Interviewer: A lone phenylalanine sits among the glutamates of a mostly helical site on our target, an Archaeoglobus NTP pyrophosphohydrolase MazG-like domain-containing protein. The binder is an antibody Fv, numbered sequentially along each chain.

The target is: MDYSQLAEKFIKEMYAKYMKRVNKPGNTPQPWYDFPREQLLSRLFEEIEELRGAVDKGDDENLKDELLDVANFCMYLWGKLTYLG

The starting binder is: VH: EVQLQESGPSLVKPSQTLSLTCSVTGDLVDSDRWSWIRKFPGNKLEYMGYINYKGYPYYHPSLKSRISITRDTSKNQHYLQLSSVTTEDTATYYCANREGDYWGEGTLVTVSA VL: DIVLTQSPATLSVTPGDSVSLSCRASQSVMAFLHWYQQKSHESPRLLIKYANQRDSGIPSRFSGSGSGTDFTLSINSVETEDFGMYFCQQVKTSLRTFGGGTKLEIK

A model of the two together, with the target as the first chain:
């Protein structure tokens, strides 16, 4: 499996996670537009703390799930800074 | 609109376990992070901990040996248990979402013999 | 642990005055600071998020400023409904520590 194949699989998992969140009542479908930079950054730090909790408990399934949340908030923040000012 | 309501006993004896319920309406308990906060006599607020949308709890280190935060998705409730209480645990207890947009009315719990 | 020190402890003012409430952190919290109001017999109400962002429905007379260790809540032309307690909260760490509060009271 090369880099491109791994990236494609990871992006598909990130998208599935995103869709699960935006289909819930009260959630914003476009966090990169709808949240200020500081809120996106705070949310990222929360997911990192929960990631550490998964590591401490040895819970690999939860760890994989938290990695997807972290990656999505990284992408939202990066996209905001790169394309939206 | 999201509404939160605390319920439980208003009087607890020392060494017992304090148990409180937060009932959530207008949102699903597995769709947000839900916190417990308490306000001591003298207006000091303490963030006790929260439960995330997957049911994993996170606690203030000073309370970690005594605190339990859990939930029941079928009842749309989350719960606080604090064991081995003393008179210093007398406070008004609030449930809130982690962002702080929604708070319950608070419930005064007195720990007294 | 991050300690938040609020000053003054009590501030006595006449309606119409403009006031500033201080919150100082023992170490940098960047912009991760919230401000709450709590009136007698009410739950805390979120006023300002992330140092300077008014929460939905908060009157424009409330504003927040600062970053790092020094933060200010300003109330331009205090109204009678503004009297009560004001708390800052750091949201940088999972401890989400509160300050000791400032009581805003009528002179």
């Amino acid at each position: 499996m090369d880099y491109s194949q791994l990236a494609e699989k990871f992006i598909k998992e990130m998208y599935a996670k995103y869709m699960k969140r935006v289909n819930k009542p009260g959630n914003t479908p476009q966090p990169w537009y709808d949240f200020p930079r500081e809120q996106l950054l705070s949310r990222l730090f929360e997911e990192i703390e929960e990631l550490r909790g998964a590591v401490d408990k040895g819970d690999d399934e939860n760890l994989k799930d938290e990695l997807l949340d972290v990656a999505n908030f990284c992408m939202y923040l990066w996209g905001k800074l790169t394309y939206l000012g | 609109e999201v509404q939160l309501q605390e319920s439980g006993p208003s009087l607890v004896k020392p060494s017992q376990t304090l148990s409180l319920t937060c009932s959530v309406t207008g949102d699903l308990v597995d769709s947000d992070r839900w916190s417990w906060i308490r306000k001591f006599p003298g207006n000091k607020l303490e963030y006790m901990g929260y439960i995330n949308y997957k049911g994993y709890p996170y606690y203030h280190p000073s309370l970690k040996s005594r605190i339990s935060i859990t939930r029941d998705t079928s009842k749309n409730q989350h719960y606080l248990q604090l064991s081995s209480v003393t008179t210093e645990d007398t406070a008004t207890y609030y449930c809130a979402n982690r962002e702080g947009d929604y708070w319950g009315e608070g419930t005064l719990v007195t720990v007294s013999a | 642990d991050i300690v938040l020190t609020q000053s003054p402890a009590t501030l006595s003012v006449t309606p119409g005055d403009s006031v500033s409430l201080s919150c100082r952190a023992s170490q940098s919290v960047m912009a991760f600071l919230h401000w709450y109001q709590q009136k007698s017999h009410e739950s805390p109400r979120l006023l300002i998020k992330y140092a300077n962002q008014r929460d939905s429905g908060i009157p424009s007379r409330f504003s927040g400023s600062g970053s790092g260790t020094d933060f200010t809540l300003s109330i331009n032309s205090v109204e009678t409904e503004d009297f009560g307690m004001y708390f800052c909260q750091q949201v940088k760490t999972s401890l989400r520590t509160f300050g000791g509060g400032t009581k805003l009271e009528i002179k």

How should I read the comparisons?

Designer: Every structure and outcome here is a model's prediction, plausible but untested by experiment. Each variant is made from and compared with the template, the best design so far. Binder residues are marked heavy or light; all others are the target's.

Interviewer: What does heavy P57A with light M30L do?

Designer: Predicted binding is weaker. In the template, heavy P57 grazes K57 and light M30 rests against that phenylalanine, F45. The model cannot place the variant reliably, so contacts don't reveal which replacement hurts.

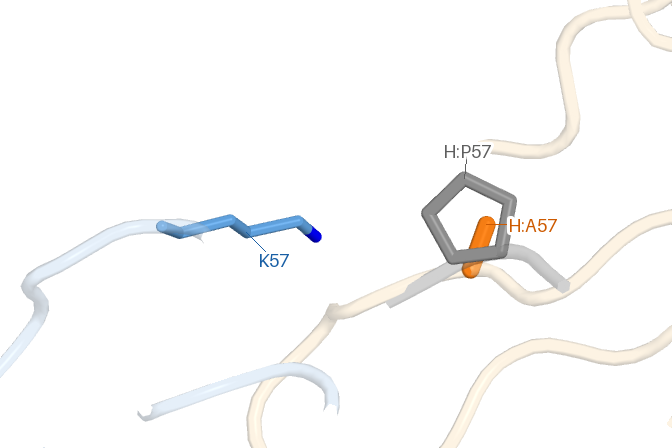
Heavy P57A is shown near K57, with the old side chain gray, the new one orange and target residues blue. In every panel, a dashed line is a polar contact in that particular model; a bond that most other predictions lack is treated as absent in the text.

Interviewer: And heavy Y53K with light S94Q?

Designer: By the model, it is less likely to bind. Heavy Y53 hydrogen-bonds to R21 and D69 in the template, while light S94 has no steady partner. The variant's position is uncertain, leaving the cause open.

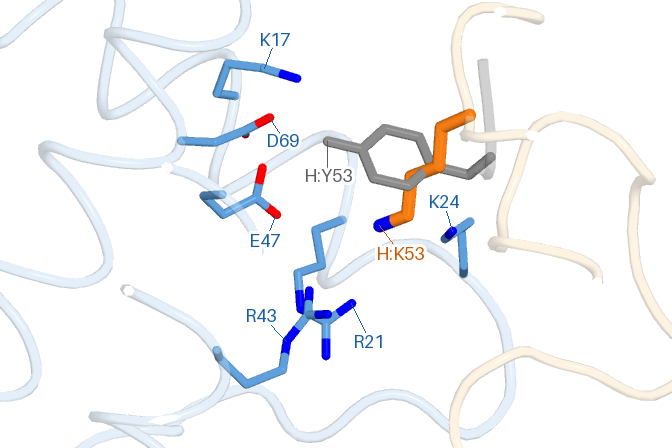
Heavy Y53K is shown with nearby residues including K17, R21 and D69.

Interviewer: What about heavy S31N?

Designer: Predicted binding is about the same, so the template stays. Both side chains lie against K24. Asparagine adds a hydrogen bond to the P25 backbone, without evident benefit.

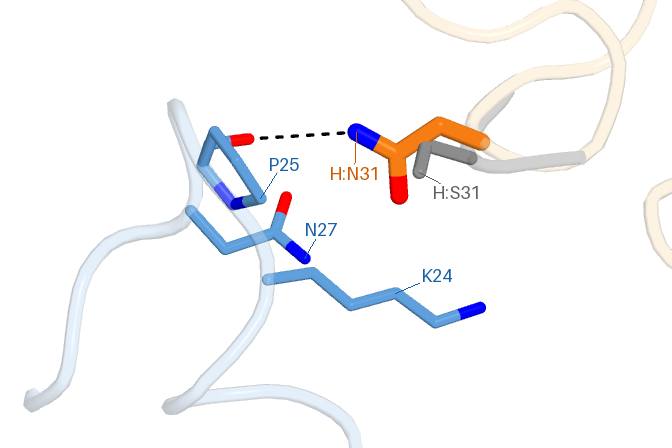
Heavy S31N appears beside K24, P25 and N27.

Interviewer: How does light F32L/K92I fare?

Designer: Predicted binding is stronger, and this becomes the template. Light F32 lies against L41, S42 and F45; leucine keeps S42 and F45 and trades L41 for E38. Light K92 has no steady contact, whereas isoleucine reaches F45. Elsewhere, heavy Y53 loses its hydrogen bond to R21. Better nonpolar cover for the F45 ring may explain the gain, though neither replacement can be credited alone.

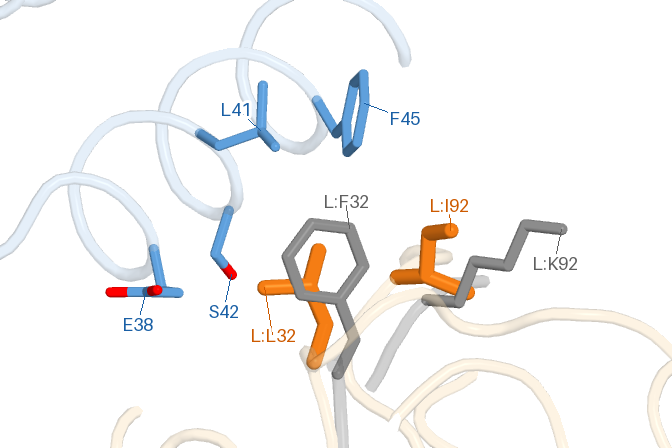
Light F32L/K92I is shown with E38, L41, S42 and F45.

Interviewer: What happens with light V91T?

Designer: The model makes it less likely to bind. The backbone of light V91 hydrogen-bonds to S42, which threonine only brushes. The side chains are similar in size, so the added polarity may unsettle the loop.

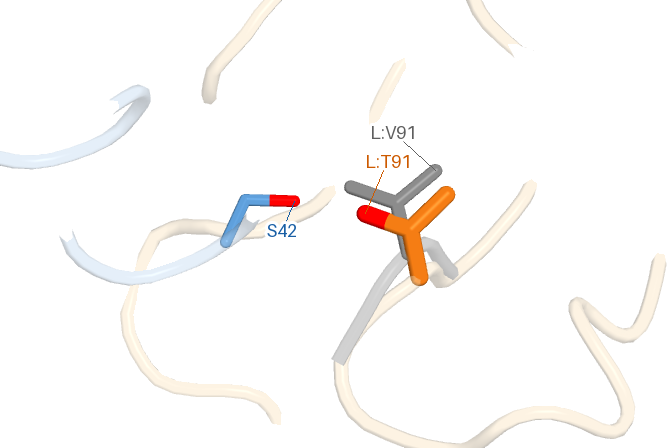
Light V91T appears next to S42.

Interviewer: And heavy R33L with light L32P?

Designer: Predicted binding is far weaker. The template's heavy R33 forms salt bridges with E46, E47 and E50, and light L32 meets E38, S42 and F45. No dependable placement emerges, but leucine cannot form salt bridges, and proline may distort the light loop.

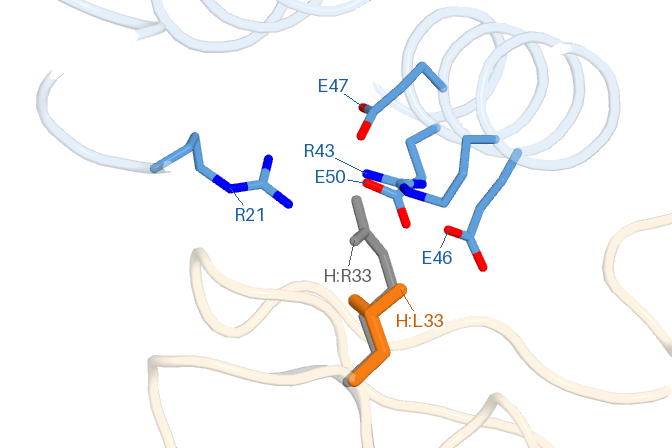
Heavy R33L, laid onto the earlier design's pose, is shown near R43, E46, E47 and E50.

Interviewer: What of heavy Y58H with light Y50N?

Designer: It is much less likely to bind, by the model. In the template, heavy Y58 leans on E50, and light Y50 spreads across E38, Q39 and S42. Smaller side chains may cover less surface, though the variant's contacts are unresolved.

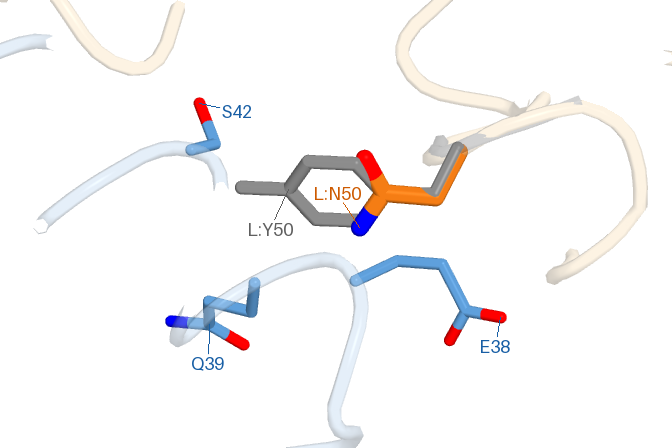
Light Y50N, laid onto the earlier design's pose, is shown with E38, Q39 and S42.

Interviewer: How about heavy K54S/R98Q?

Designer: Modelled binding is far weaker. Heavy K54 has salt bridges to D65 and E66 and a hydrogen bond to N62; serine offers just a hydrogen bond to D65. Heavy R98Q exchanges a salt bridge with E46 for a hydrogen bond to R43. Heavy Y53 and heavy Y56 also lose hydrogen bonds. Removing both positive charges may be too much for this acidic surface, but the pair doesn't separate their effects.

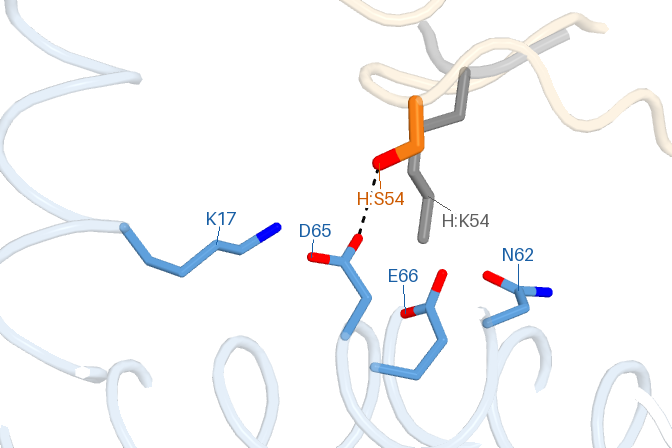
Heavy K54S is drawn with K17, N62, D65 and E66.

Interviewer: And heavy R33W with light Y50S?

Designer: Predicted binding weakens sharply. The model finds no convincing arrangement. Tryptophan lacks the charge that pairs heavy R33 with the glutamates, and serine lacks light Y50's broad face for E38, Q39 and S42, so either could contribute.

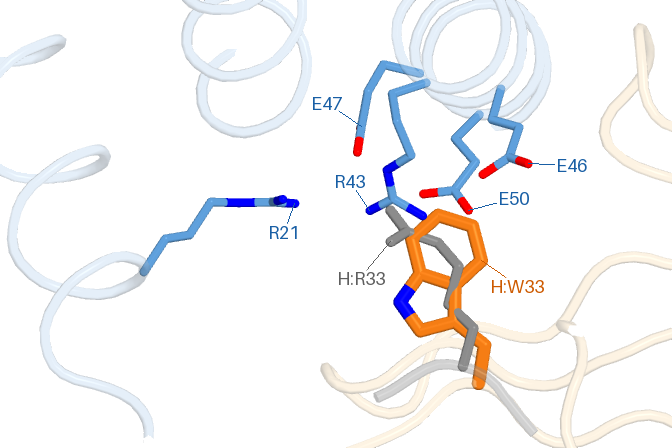
Heavy R33W appears among R21, R43, E46, E47 and E50.

Interviewer: What does heavy Y53T with light T93R do?

Designer: The model finds it more likely to bind, and both replacements carry forward. Heavy Y53, now hydrogen-bonded to K17 and D69, gives way to a threonine with no steady contact. Light T93 has none either, and arginine there only skims E49. These contacts hardly explain the gain. It may be indirect, since heavy K54 settles against D65 and heavy R98 gains a hydrogen bond to S42, while also nearing the positive R43.

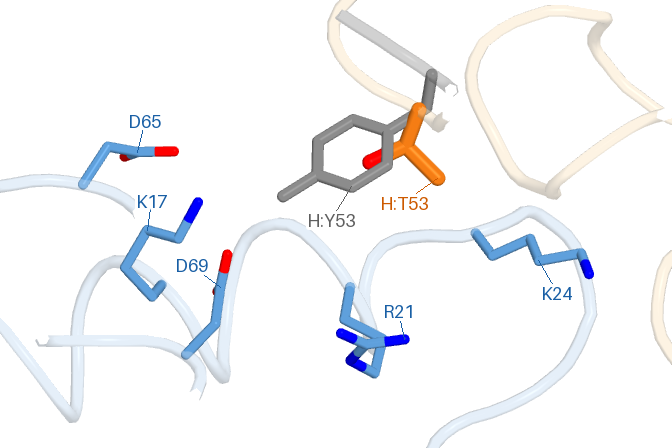
Heavy Y53T is shown with K17, R21, K24, D65 and D69.

Interviewer: And heavy R98Q alone?

Designer: Predicted binding is stronger, making this the template. Arginine forms a salt bridge with E46 and a hydrogen bond with S42, but presses against R43. Neutral glutamine hydrogen-bonds to E46, and relief from repulsion plausibly outweighs the losses, which include heavy E99's contact with Q39. This points to heavy K54S as the trouble in the earlier pair, although the template has since changed.

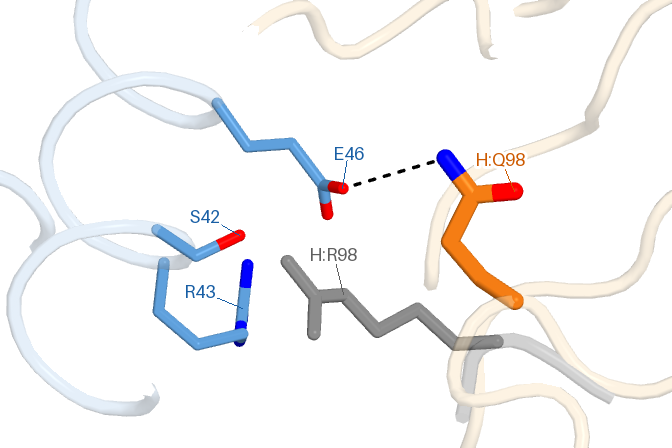
Heavy R98Q is drawn beside S42, R43 and E46.

Interviewer: What about heavy Y56P with light V91I?

Designer: Binding is predicted to be far weaker. Heavy Y56 hydrogen-bonds to D59 and lies against N62; proline meets K57 instead, and heavy K54 loses its bonds to N62 and E66. Light V91I, like threonine there, gives up the backbone hydrogen bond to S42. Both replacements may share the blame.

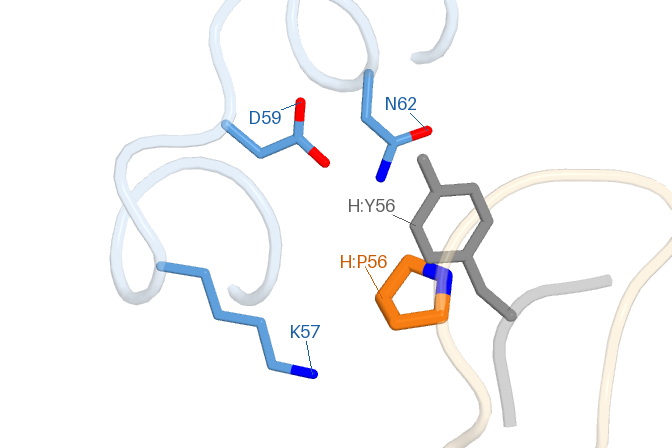
Heavy Y56P appears with K57, D59 and N62.

Interviewer: How does heavy Y58F fare?

Designer: Predicted binding is essentially unchanged, and the template keeps tyrosine. Either ring rests on E50, suggesting that the hydroxyl adds little.

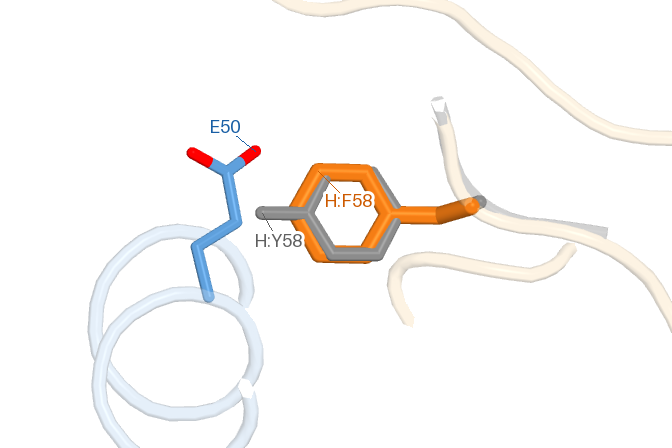
Heavy Y58F is shown beside E50.

Interviewer: And heavy Y58G with light I92V?

Designer: By the model, binding is much less likely. Glycine loses the ring's contact with E50, and heavy Y50 lets go of E50 too, although heavy R33 gains a salt bridge to it. Light V92 touches F45 as isoleucine does, so the missing ring is the likelier cause.

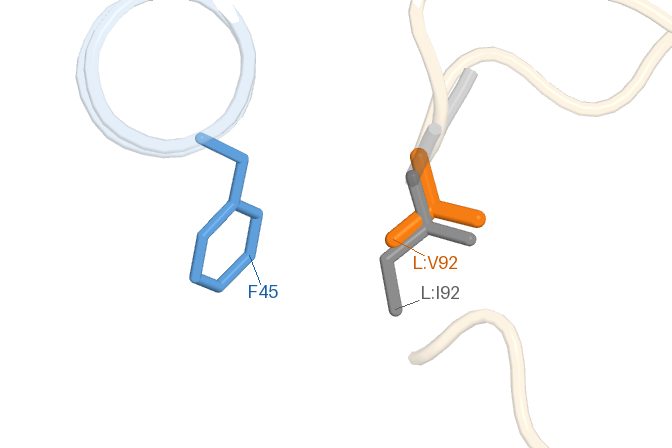
Light I92V is drawn next to F45.

Interviewer: What happens with heavy R33Y?

Designer: Predicted binding is far weaker. In this template, heavy R33 lies against R43 and forms a salt bridge with E46. Tyrosine contacts E46 and hydrogen-bonds to E47 and E50, yet that apparently cannot substitute for positive charge among these glutamates. The leucine and tryptophan variants fit that reading.

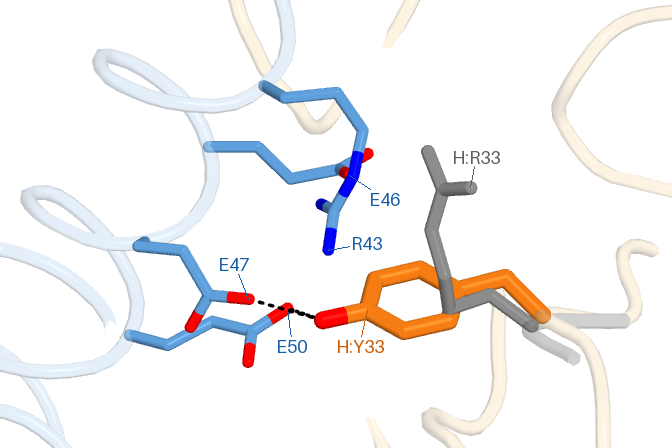
Heavy R33Y appears among R43, E46, E47 and E50.

Interviewer: How about heavy R33K/Y50D?

Designer: The model rates it far less likely to bind. The template's heavy Y50 covers E46 and E50 and hydrogen-bonds to the latter. The variant has no trustworthy placement, but aspartate would probably repel those glutamates. Whether lysine alone could keep heavy R33's salt bridge remains unknown.

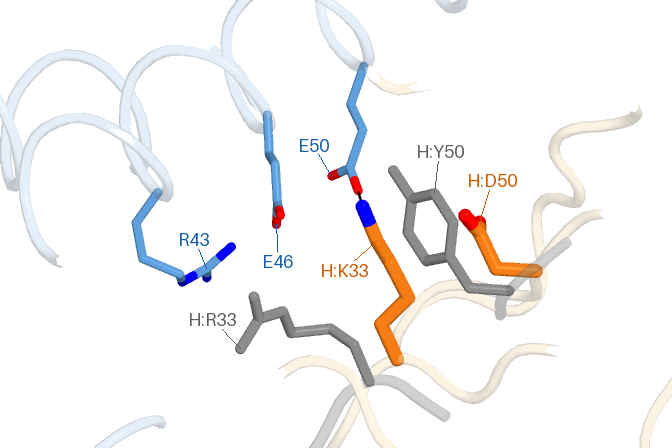
Heavy R33K/Y50D is shown with R43, E46 and E50.

Interviewer: And light I92V/R96P?

Designer: Modelled binding is much weaker. Valine preserves the contact with F45, while proline removes light R96's salt bridge to E46 and may bend the loop. Proline is the likelier cause, but both variants containing light I92V fare badly, so valine isn't cleared.

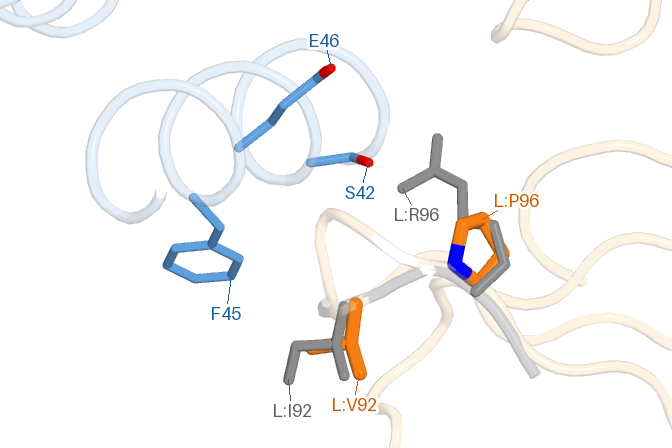
Light I92V/R96P is drawn with S42, F45 and E46.

Interviewer: Which design comes out best overall?

Designer: The one carrying heavy Y53T/R98Q and light F32L/K92I/T93R. Its predicted binding is far stronger than the starting design's, and the model is confident in its interface.

Its sequence is: VH: EVQLQESGPSLVKPSQTLSLTCSVTGDLVDSDRWSWIRKFPGNKLEYMGYINTKGYPYYHPSLKSRISITRDTSKNQHYLQLSSVTTEDTATYYCANQEGDYWGEGTLVTVSA VL: DIVLTQSPATLSVTPGDSVSLSCRASQSVMALLHWYQQKSHESPRLLIKYANQRDSGIPSRFSGSGSGTDFTLSINSVETEDFGMYFCQQVIRSLRTFGGGTKLEIK

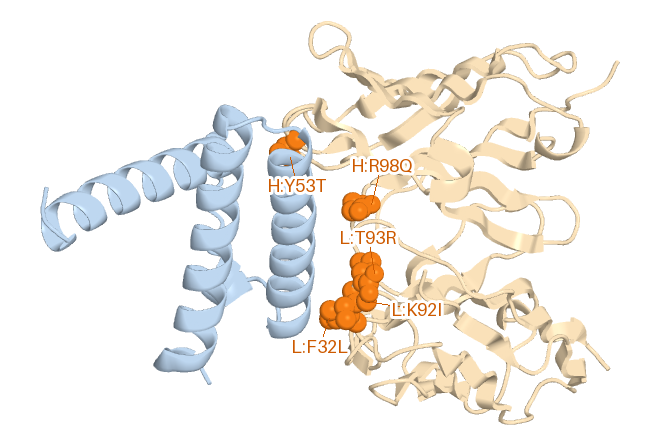
The whole final complex shows the target pale blue, the binder pale orange and side chains that differ from the start as orange spheres.

Interviewer: So what does this target want from a binder?

Designer: The predictions favor well-placed positive charge: heavy R33 and light R96 at E46, and heavy K54 at D65, E66 and D69. At heavy position 98, where arginine crowds R43, they prefer neutral glutamine.

They also favor nonpolar side chains around F45, supplied by light M30, L32 and I92, with light V91 offering its backbone to S42. Aromatic rings cover the polar surfaces: heavy Y50 and either tyrosine or phenylalanine at heavy position 58 on E50, heavy Y56 by D59 and N62, and light Y50 across P36, E38 and Q39.

The model argues most directly against tyrosine in place of heavy R33 and threonine in place of light V91. With less certainty, because the replacements come in pairs, it also argues against removing the other salt bridges, shrinking those rings, putting an acid opposite the glutamates, or introducing proline at contact positions.